An arginine stands in a loop of the target, a pyridoxamine 5'-phosphate oxidase family protein from Pseudomonadota, at a site where charged loops border patches of nonpolar side chains. The binder is a helical minibinder of 76 residues. All structures and binding effects described here come from computation, not measurement.

Target sequence: MLTQDMKDTLHKQRLGFVATVSETGEPNLSPKGTFVVVDDRTLAFGDIRSPGTIANLCHSPAVEVNFVDPLRRKGFRARGTATIHARDSDIYRLHRARFDRWGTMANRIEHIVLIDVLYAKSLSTPAYDDGAREDDLRAQWSATLLSD

Starting binder: GFRRELRRIGRQFLQAKSEAERIRTAILLQLVFNQYEADGDDLSPEDEQLFDEMLAAMAASEPEEEDIREFIRRAS

Backbone model:
């Protein structure tokens, strides 16, 4: 299930990418910035103006999310089943306070999407197997990706 | 500083001509946050919340530009 490293990655790498499948079987990949960890088996995100993602999940609840920290070259994938909870639902109300850190944008959440995680896997560069240090990788990739 | 980066990236988002360009700005915003965090720069709770709100607005599939303009003003 979700390990502490995966949870730590999510807390630092706030942007996640959500894979969904359309009614016609076409893949969609969409970023979201409103993820929270509910527990070891459950992720959630708040839907702000993402009608395509919601439509896909209504049709097919199969979902995968990816989080990648490009500087530290670490991430994870989590795959599972989504449920969609509108503002007027008990489940939305139960989880709404988890999104308070988004301030006024939290008021824009039309649906809370819960993901029941069935599979999760860490992703990392093979350089760690060879003894690479996280700080060195971060400094190297910061220079490459964010240079003047 | 950090707020100057938020304003710069917010303006890039508003100038973007495609969804791919907008997504790149959201990724850039996240990378800048990661750099400040990793460099040991303590961000205020207000700065971190502004980042969180701005990232959420930029990541929306149908973003509203006025939200981004407001966040640029708040970062001033």
């Amino acid at each position: 299930m979700l390990t502490q490293d995966m949870k730590d990655t999510l807390h630092k790498q706030r942007l996640g990418f959500v894979a969904t499948v359309s009614e016609t079987g076409e893949p969609n990949l969409s970023p979201k910035g409103t993820f929270v960890v509910v527990d070891d088996r459950t992720l959630a995100f708040g839907d702000i103006r993402s009608p395509g993602t919601i439509a896909n999940l209504c049709h097919s609840p199969a979902v995968e999310v990816n989080f990648v920290d490009p500087l530290r070259r670490k991430g994870f994938r989590a795959r599972g089943t989504a449920t969609i909870h509108a503002r007027d639902s008990d489940i939305y109300r139960l989880h709404r306070a988890r999104f308070d850190r988004w301030g006024t944008m939290a008021n824009r959440i039309e649906h809370i999407v819960l993901i029941d995680v069935l599979y999760a896997k860490s992703l990392s560069t093979p350089a760690y197997d060879d003894g690479a240090r996280e700080d060195d990788l971060r400094a190297q990739w910061s220079a490459t990706l964010l240079s003047d | 500083g950090f707020r100057r980066e938020l304003r710069r990236i917010g303006r890039q988002f508003l100038q973007a001509k495609s969804e791919a360009e907008r997504i790149r700005t959201a990724i850039l915003l996240q990378l800048v946050f990661n750099q400040y965090e990793a460099d040991g720069d303590d961000l205020s709770p207000e700065d971190e919340q502004l980042f969180d709100e701005m990232l959420a607005a930029m990541a929306a599939s149908e973003p509203e530009e006025e939200d981004i303009r407001e966040f640029i003003r708040r970062a001033s």

That arginine is the target's Arg14, and the binder's second and third helices both lie against it. The binder's next loop runs beside target Arg49, and its fourth helix approaches target Met105 and Arg108. Each step alters the incumbent, meaning the best design so far, and is judged against it. Changes are carried forward only when a variant becomes the incumbent.

## Step 1: Position 60

The Ala60Trp variant's affinity probably stays level with the incumbent's. Alanine, in the loop after helix 3, only grazes the target, whereas tryptophan lies against target Ile48, Arg49, Met105 and Arg108. Meanwhile, binder Glu53 loses its hydrogen bond to the backbone of target Thr104, so the added packing may be offset nearby.

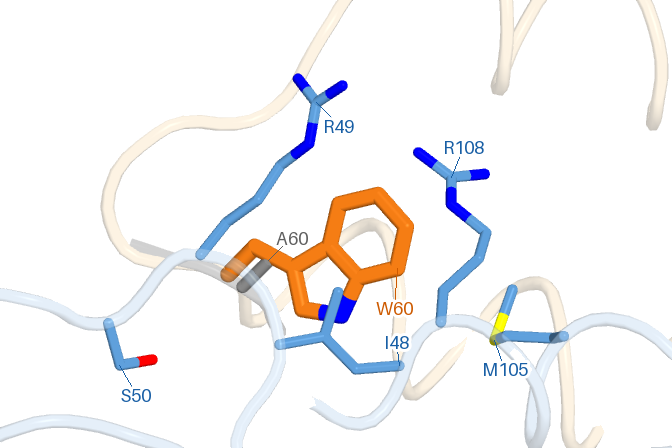
Ala60Trp beside target Ile48, Arg49, Met105 and Arg108, with the old side chain gray, the new one orange and target residues blue. In every panel, a dashed line is a polar contact in that particular model; the description keeps to bonds found in a majority of the models.

## Step 2: Position 27

With Ile27Leu, the binder is predicted to hold the target about as tightly as before. Isoleucine in helix 2 rests on target Phe17; leucine keeps that contact and also reaches target Leu15. This nonpolar patch seems indifferent to where the side chain branches.

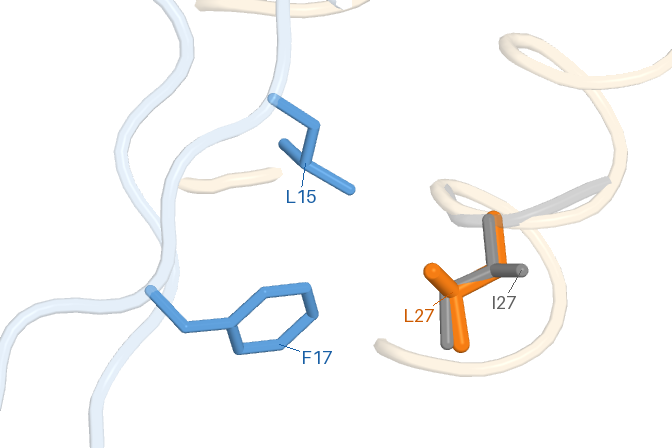
Ile27Leu with target Leu15 and Phe17.

## Step 3: Position 34

The computed outcome of Asn34Phe is a loss in binding. Asparagine in helix 2 hydrogen-bonds to target Gln13. Phenylalanine presses against target Lys12, Gln13 and Asp69 but cannot make that bond. A nonpolar ring among polar groups is probably a poor exchange, even though it touches more of the target.

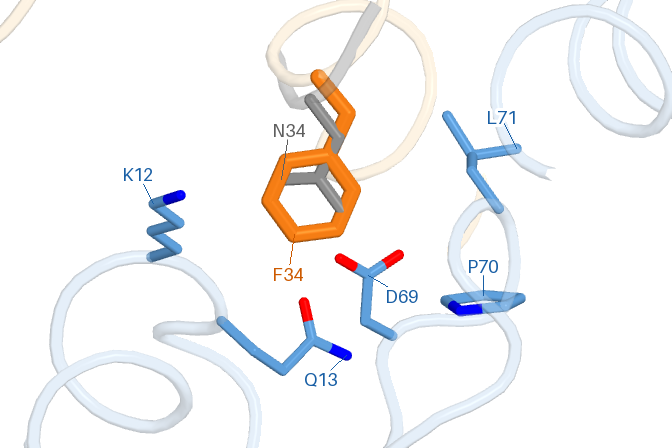
Asn34Phe with target Lys12, Gln13 and Asp69.

## Step 4: Positions 23, 52 and 59

If Ile23Gly, Asp52Trp and Ala59Asp are introduced together, the target is expected to find the binder a far looser partner. No reliable bound arrangement emerges, so only the old contacts offer clues. Glycine removes the helix 2 side chain that meets target Pro31. In helix 3, tryptophan cannot reproduce the salt bridges from Asp52 to target Arg14 and Arg101, and aspartate puts a charge where Ala59 fits against target Pro31 and Lys32. Any of these could contribute.

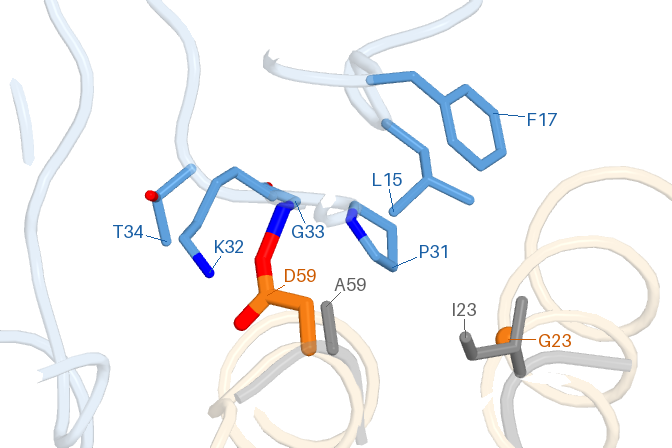
Ala59Asp and Ile23Gly with target Phe17, Pro31 and Lys32.

## Step 5: Positions 23, 26 and 27

The affinity of the Ile23Val, Ala26Pro and Ile27Thr variant probably remains near the incumbent's. Valine slips away from target Pro31, threonine gives up target Phe17, and proline settles against target Leu15. Proline usually strains a helix, yet this stretch of helix 2 appears tolerant, perhaps because the new contact compensates.

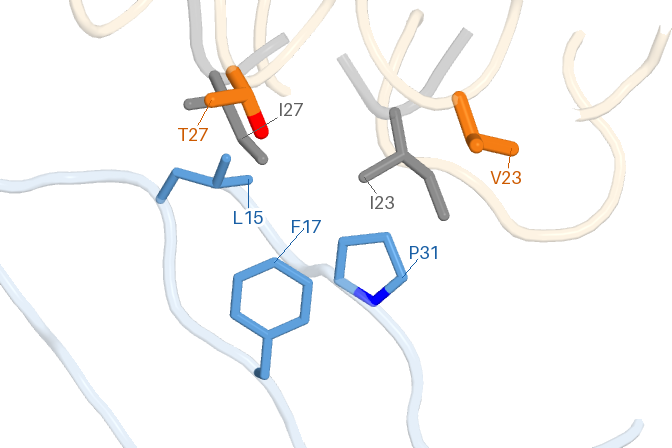
Ile23Val and Ile27Thr with target Leu15, Phe17 and Pro31.

## Step 6: Position 61

With Ser61Gly, the binder is predicted to grip the target more tightly. Serine, in the loop after helix 3, hydrogen-bonds to target Ser30 and pairs its backbone with that of target Arg49. Glycine gives up the Ser30 bond, keeps the pairing, and adds backbone hydrogen bonds to target Ile48 and Ser50. Having no side chain, it can adopt backbone angles that other residues resist, which may let the two loops fit more closely. This variant becomes the incumbent.

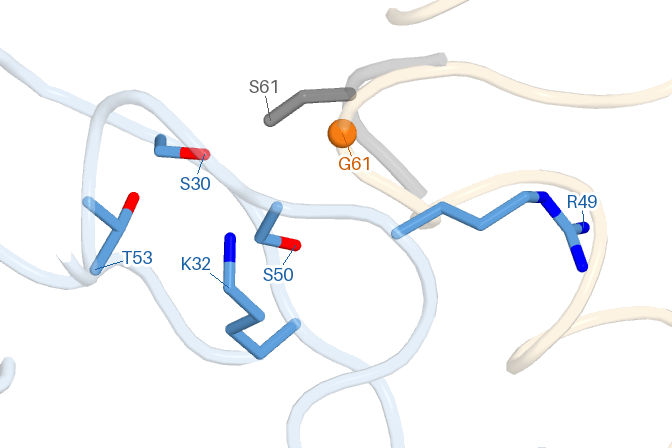
Ser61Gly with target Ser30, Arg49 and Ser50.

## Step 7: Position 64

Glu64Asp brings no appreciable change in computed binding. The loop glutamate forms a salt bridge with target Arg49, which the shorter aspartate hardly reaches. Binder Asp67 also loses its bridge to that arginine. Such ion pairs may be worth little if water competes well for the charges.

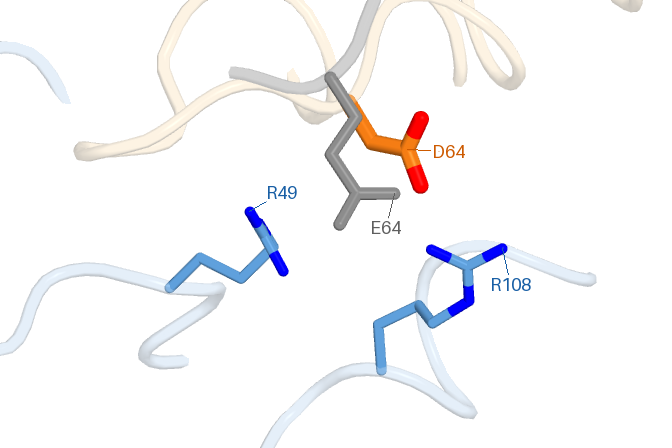
Glu64Asp with target Arg49 and Arg108.

## Step 8: Position 23

Given Ile23Thr, the target is expected to find the binder an essentially unchanged partner. In the incumbent, isoleucine touches target Phe17 and Pro31; the smaller, more polar threonine retains only Phe17. As step 5 also suggests, contact with Pro31 from this position seems dispensable.

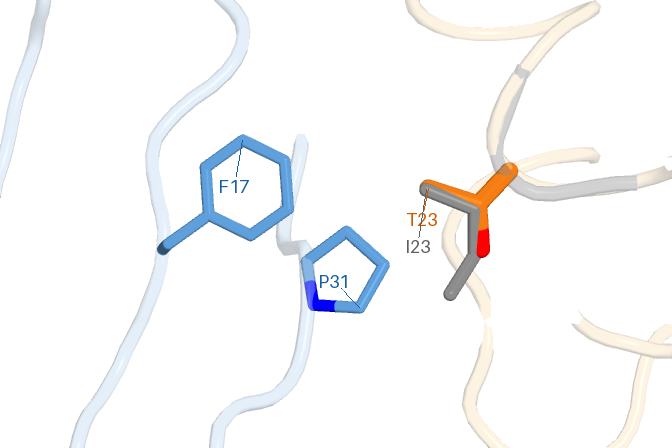
Ile23Thr with target Phe17 and Pro31.

## Step 9: Positions 32, 35 and 53

The Val32Trp, Gln35Tyr and Glu53Tyr variant probably matches the incumbent in affinity. In helix 2, tryptophan makes a new contact with target Leu146, while Tyr35 covers target Ser142 and Leu146 and makes a backbone hydrogen bond to target Arg138. In helix 3, Tyr53 still lies along target Trp102, Gly103 and Met105 but lacks glutamate's hydrogen bonds to target Thr104 and Met105. Gains in one region may balance losses in the other.

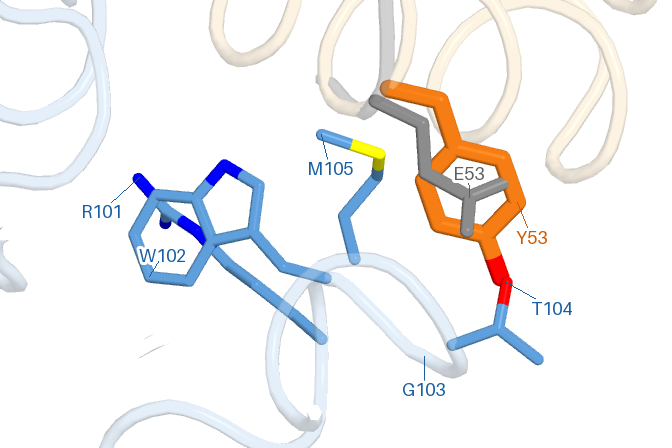
Glu53Tyr with target Trp102, Gly103, Thr104 and Met105.

## Step 10: Positions 23, 64 and 71

With Ile23Thr, Glu64Asp and Phe71Leu together, tighter binding is predicted. Thr23 keeps target Phe17, and Asp64 touches target Arg49 without a salt bridge. In helix 4, Leu71 lets go of target Met105, which binder Asp67 now meets.

These contacts do not readily explain the gain. The first two changes are each neutral alone, but Phe71Leu is not tested separately, so the benefit could come from it or from the combination. All three pass into the new incumbent.

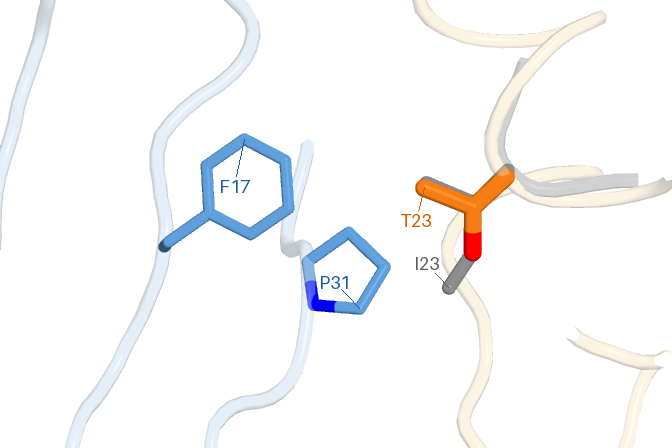
Ile23Thr with target Phe17 and Pro31.

## Step 11: Positions 49, 53 and 55

The computed result of Gln49Arg, Glu53Lys and Leu55Phe, all in helix 3, is a large loss in binding. The new arginine, like the glutamine, only brushes target Arg101. Lysine forfeits the hydrogen bonds to target Thr104 and Met105, whose backbone amides would suit an acceptor such as glutamate. Phenylalanine keeps target Leu15 but loses leucine's fit against target Arg14 and Gly33. Added positive charge near the target's arginines may compound these losses.

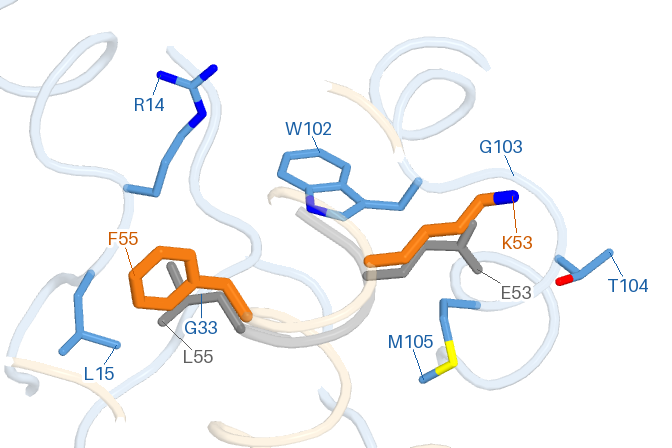
Glu53Lys and Leu55Phe with target Arg14, Leu15, Thr104 and Met105.

## Step 12: Positions 48, 53 and 61

If Glu48Asp, Glu53Lys and Gly61Lys are combined, the target is expected to find a looser partner. Asp48 in helix 3 preserves the salt bridge to target Arg14, though not glutamate's packing against it. Lys53 again lacks the hydrogen bonds to target Thr104 and Met105. Lys61 still pairs with the backbone of target Arg49 but trades the hydrogen bond to target Ser50 for simple contact. The lysines are plausible causes, although neither is isolated.

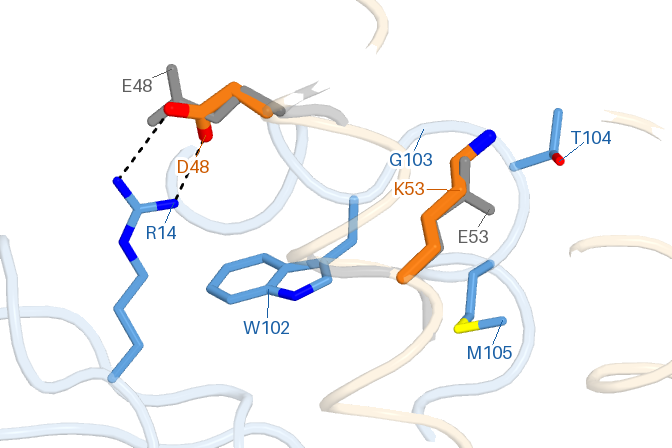
Glu53Lys and Glu48Asp with target Arg14, Thr104 and Met105.

## Step 13: Position 62

The Glu62Leu variant's affinity is probably on a par with the incumbent's. This loop residue hydrogen-bonds to target Arg49 through its backbone and rests on target Pro51. Leucine preserves both interactions and adds packing on Arg49. The glutamate's charge seems unnecessary, as would be expected when the main chain makes the bonds.

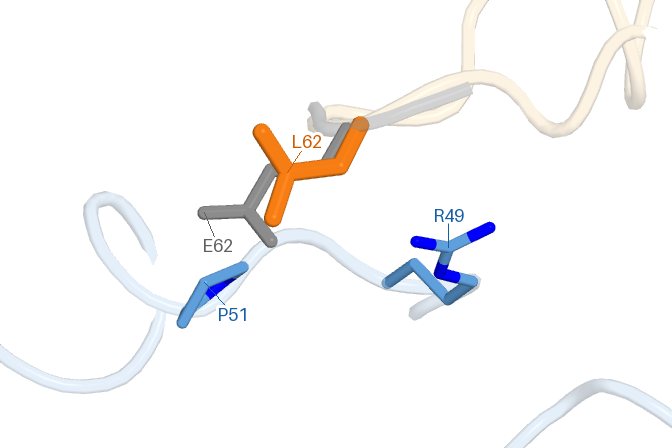
Glu62Leu with target Arg49 and Pro51.

## Step 14: Positions 26, 30 and 53

With Ala26Ser, Gln30Leu and Glu53Asp, the binder is predicted to hold the target much more loosely. Serine, like alanine, only skims target Leu15. Gln30 in helix 2 hydrogen-bonds to the backbone of target Lys12, Arg14 and Leu15, a role that leucine cannot fill. Asp53 bonds to the backbone of target Gly103 instead of Thr104 and Met105, so keeping the charge does not keep the geometry. Binder Glu48 also loses its bridge to target Arg14. The damage is probably shared among these polar contacts.

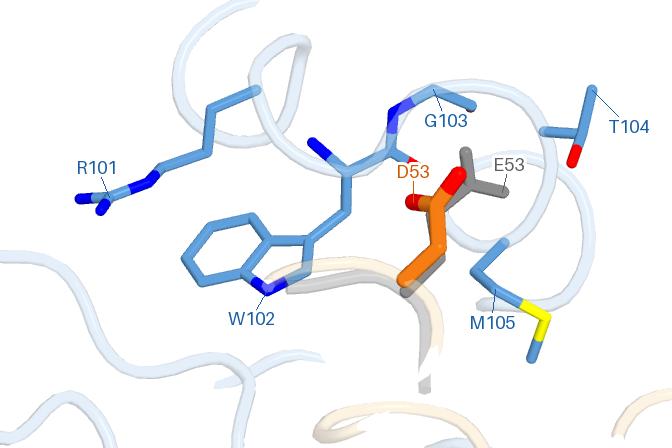
Glu53Asp with target Gly103, Thr104 and Met105.

## Step 15: Position 62

Glu62Gln leaves computed binding about where it is. Glutamine removes the charge while retaining the backbone bonds to target Arg49 and the contact with target Pro51. This agrees with the leucine result: backbone placement appears to matter more here than side-chain chemistry.

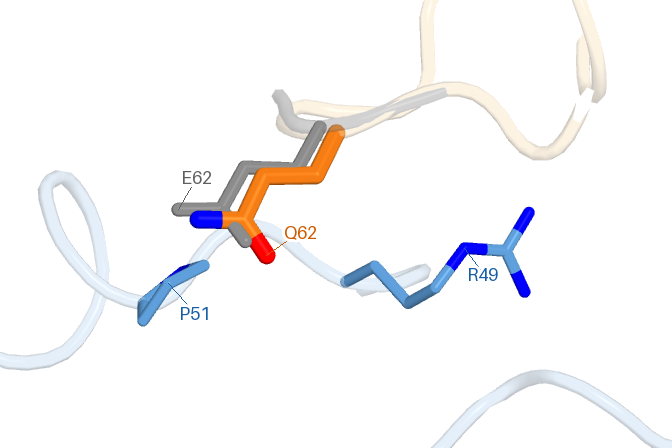
Glu62Gln with target Arg49 and Pro51.

## Step 16: Positions 48, 53 and 58

With Glu48Arg, Glu53Ala and Met58Phe in helix 3, the target is expected to find the binder a weaker partner. Arg48 replaces a salt bridge with a like charge close to target Arg14. Ala53 touches only target Met105 and loses glutamate's hydrogen bonds. Position 58 makes no lasting contact with either side chain, so repulsion and lost bonding are the likelier explanations.

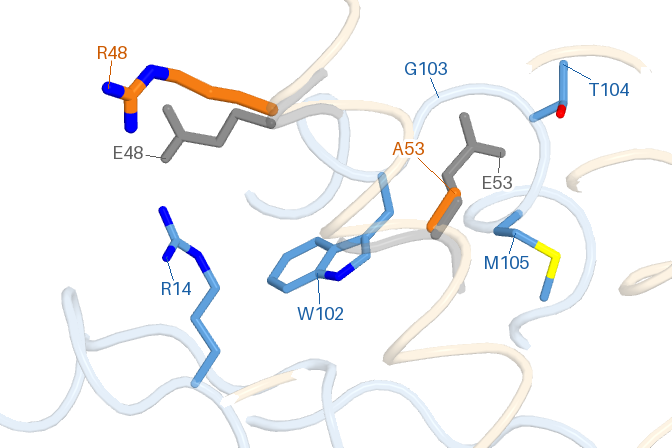
Glu53Ala and Glu48Arg with target Arg14, Thr104 and Met105.

## Step 17: Positions 52, 56 and 64

The affinity of the Asp52Asn, Ala56Val and Asp64His variant probably sinks far below the incumbent's. Asparagine hydrogen-bonds to target Arg14 and the backbone of target Arg101, but aspartate's salt bridges to both are gone. Where alanine in helix 3 scarcely meets the target, valine presses on target Gly33, Thr34, Trp102 and Met105. Histidine maintains contact with target Arg49. Loss of charge between the arginines is a reasonable explanation, as is crowding by valine; this variant cannot separate them.

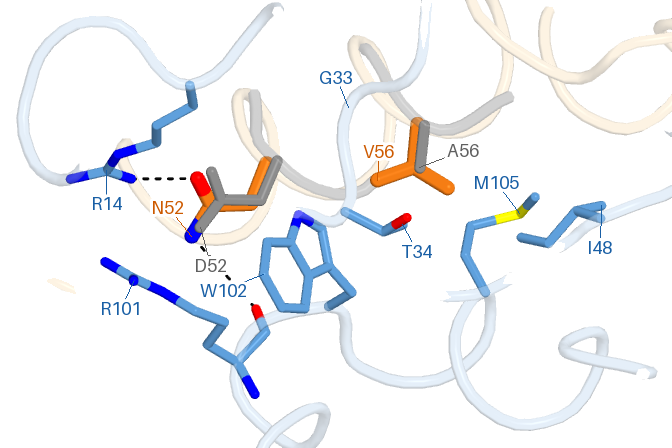
Ala56Val and Asp52Asn with target Arg14, Thr34, Arg101 and Trp102.

## Step 18: Positions 33, 60 and 64

With Phe33Pro, Ala60Lys and Asp64Gly, much weaker binding is predicted. Proline abandons phenylalanine's contact with target Arg14, lysine loosens the contact with target Ile48, and glycine loses target Arg49. Binder Gln30, though unchanged, also loses its hydrogen bonds to the target backbone. Proline lacks the amide hydrogen that a helix relies on and may distort helix 2 near that glutamine, but the loop changes could also contribute.

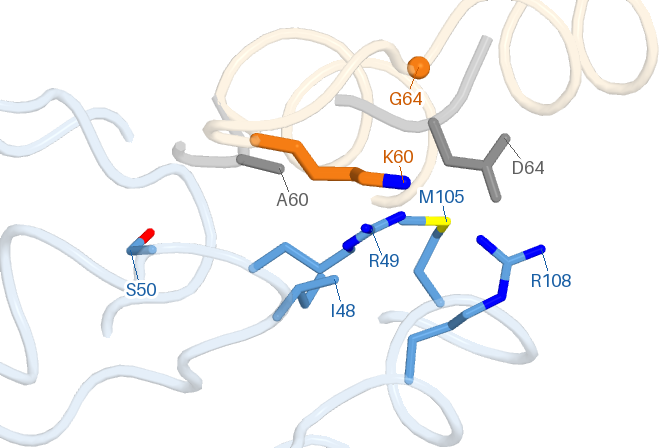
Ala60Lys and Asp64Gly with target Ile48, Arg49 and Arg108.

## Step 19: Positions 54, 58 and 62

The computed outcome of Met54Gln, Met58Gln and Glu62Met is little change in binding. Positions 54 and 58 in helix 3 make no sustained target contact before or after. Met62 keeps the backbone bonds to target Arg49 and lies against both it and target Pro51, much as leucine does.

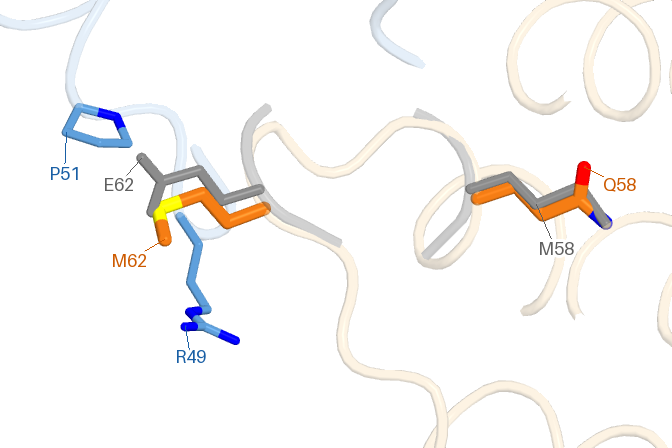
Glu62Met and Met58Gln with target Arg49 and Pro51.

## What the target favors

The best design overall is the incumbent from step 10, carrying Ile23Thr, Ser61Gly, Glu64Asp and Phe71Leu. Its interface is modelled with confidence, and it is predicted to bind better than the starting design.

Final binder: GFRRELRRIGRQFLQAKSEAERTRTAILLQLVFNQYEADGDDLSPEDEQLFDEMLAAMAAGEPDEEDIRELIRRAS

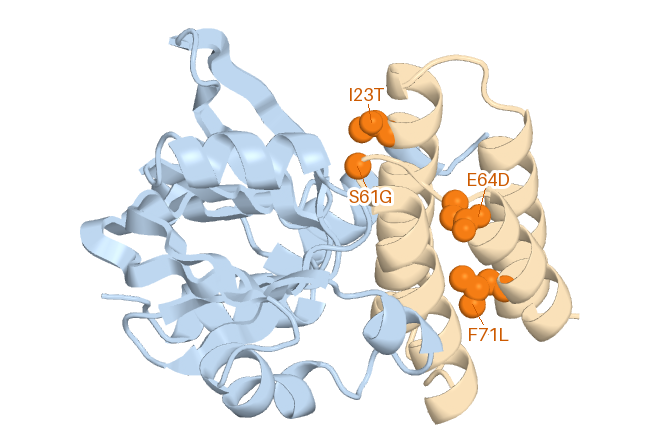
The final complex, with the target pale blue, the binder pale orange and side chains that differ from the start as orange spheres.

The predictions favor acidic side chains on binder helix 3: Glu48 against target Arg14, Asp52 between target Arg14 and Arg101, and Glu53 reaching target Thr104 and Met105. On helix 2, they favor the amides of Gln30, bonded to the target backbone around Arg14, and Asn34, bonded to target Gln13. Binder Phe33 and Leu55 supply packing against that same arginine. Apart from Asn34, these preferences rest on combined changes, and the Glu53 bonds can be lost without net cost in at least one combination.

In the binder's loop, the predictions favor glycine at 61 and a backbone that pairs with target Arg49. Positions 23, 27, 62 and 64 allow some latitude, as do 54 and 58, which make no steady contact. Added bulk at 60, or at 32 and 35, shows no net predicted benefit. The changes to avoid, on this evidence, are positive charge near the target's arginines, nonpolar replacements for the hydrogen-bonding amides, removal of the charge at 52, and proline close to Gln30 at position 33.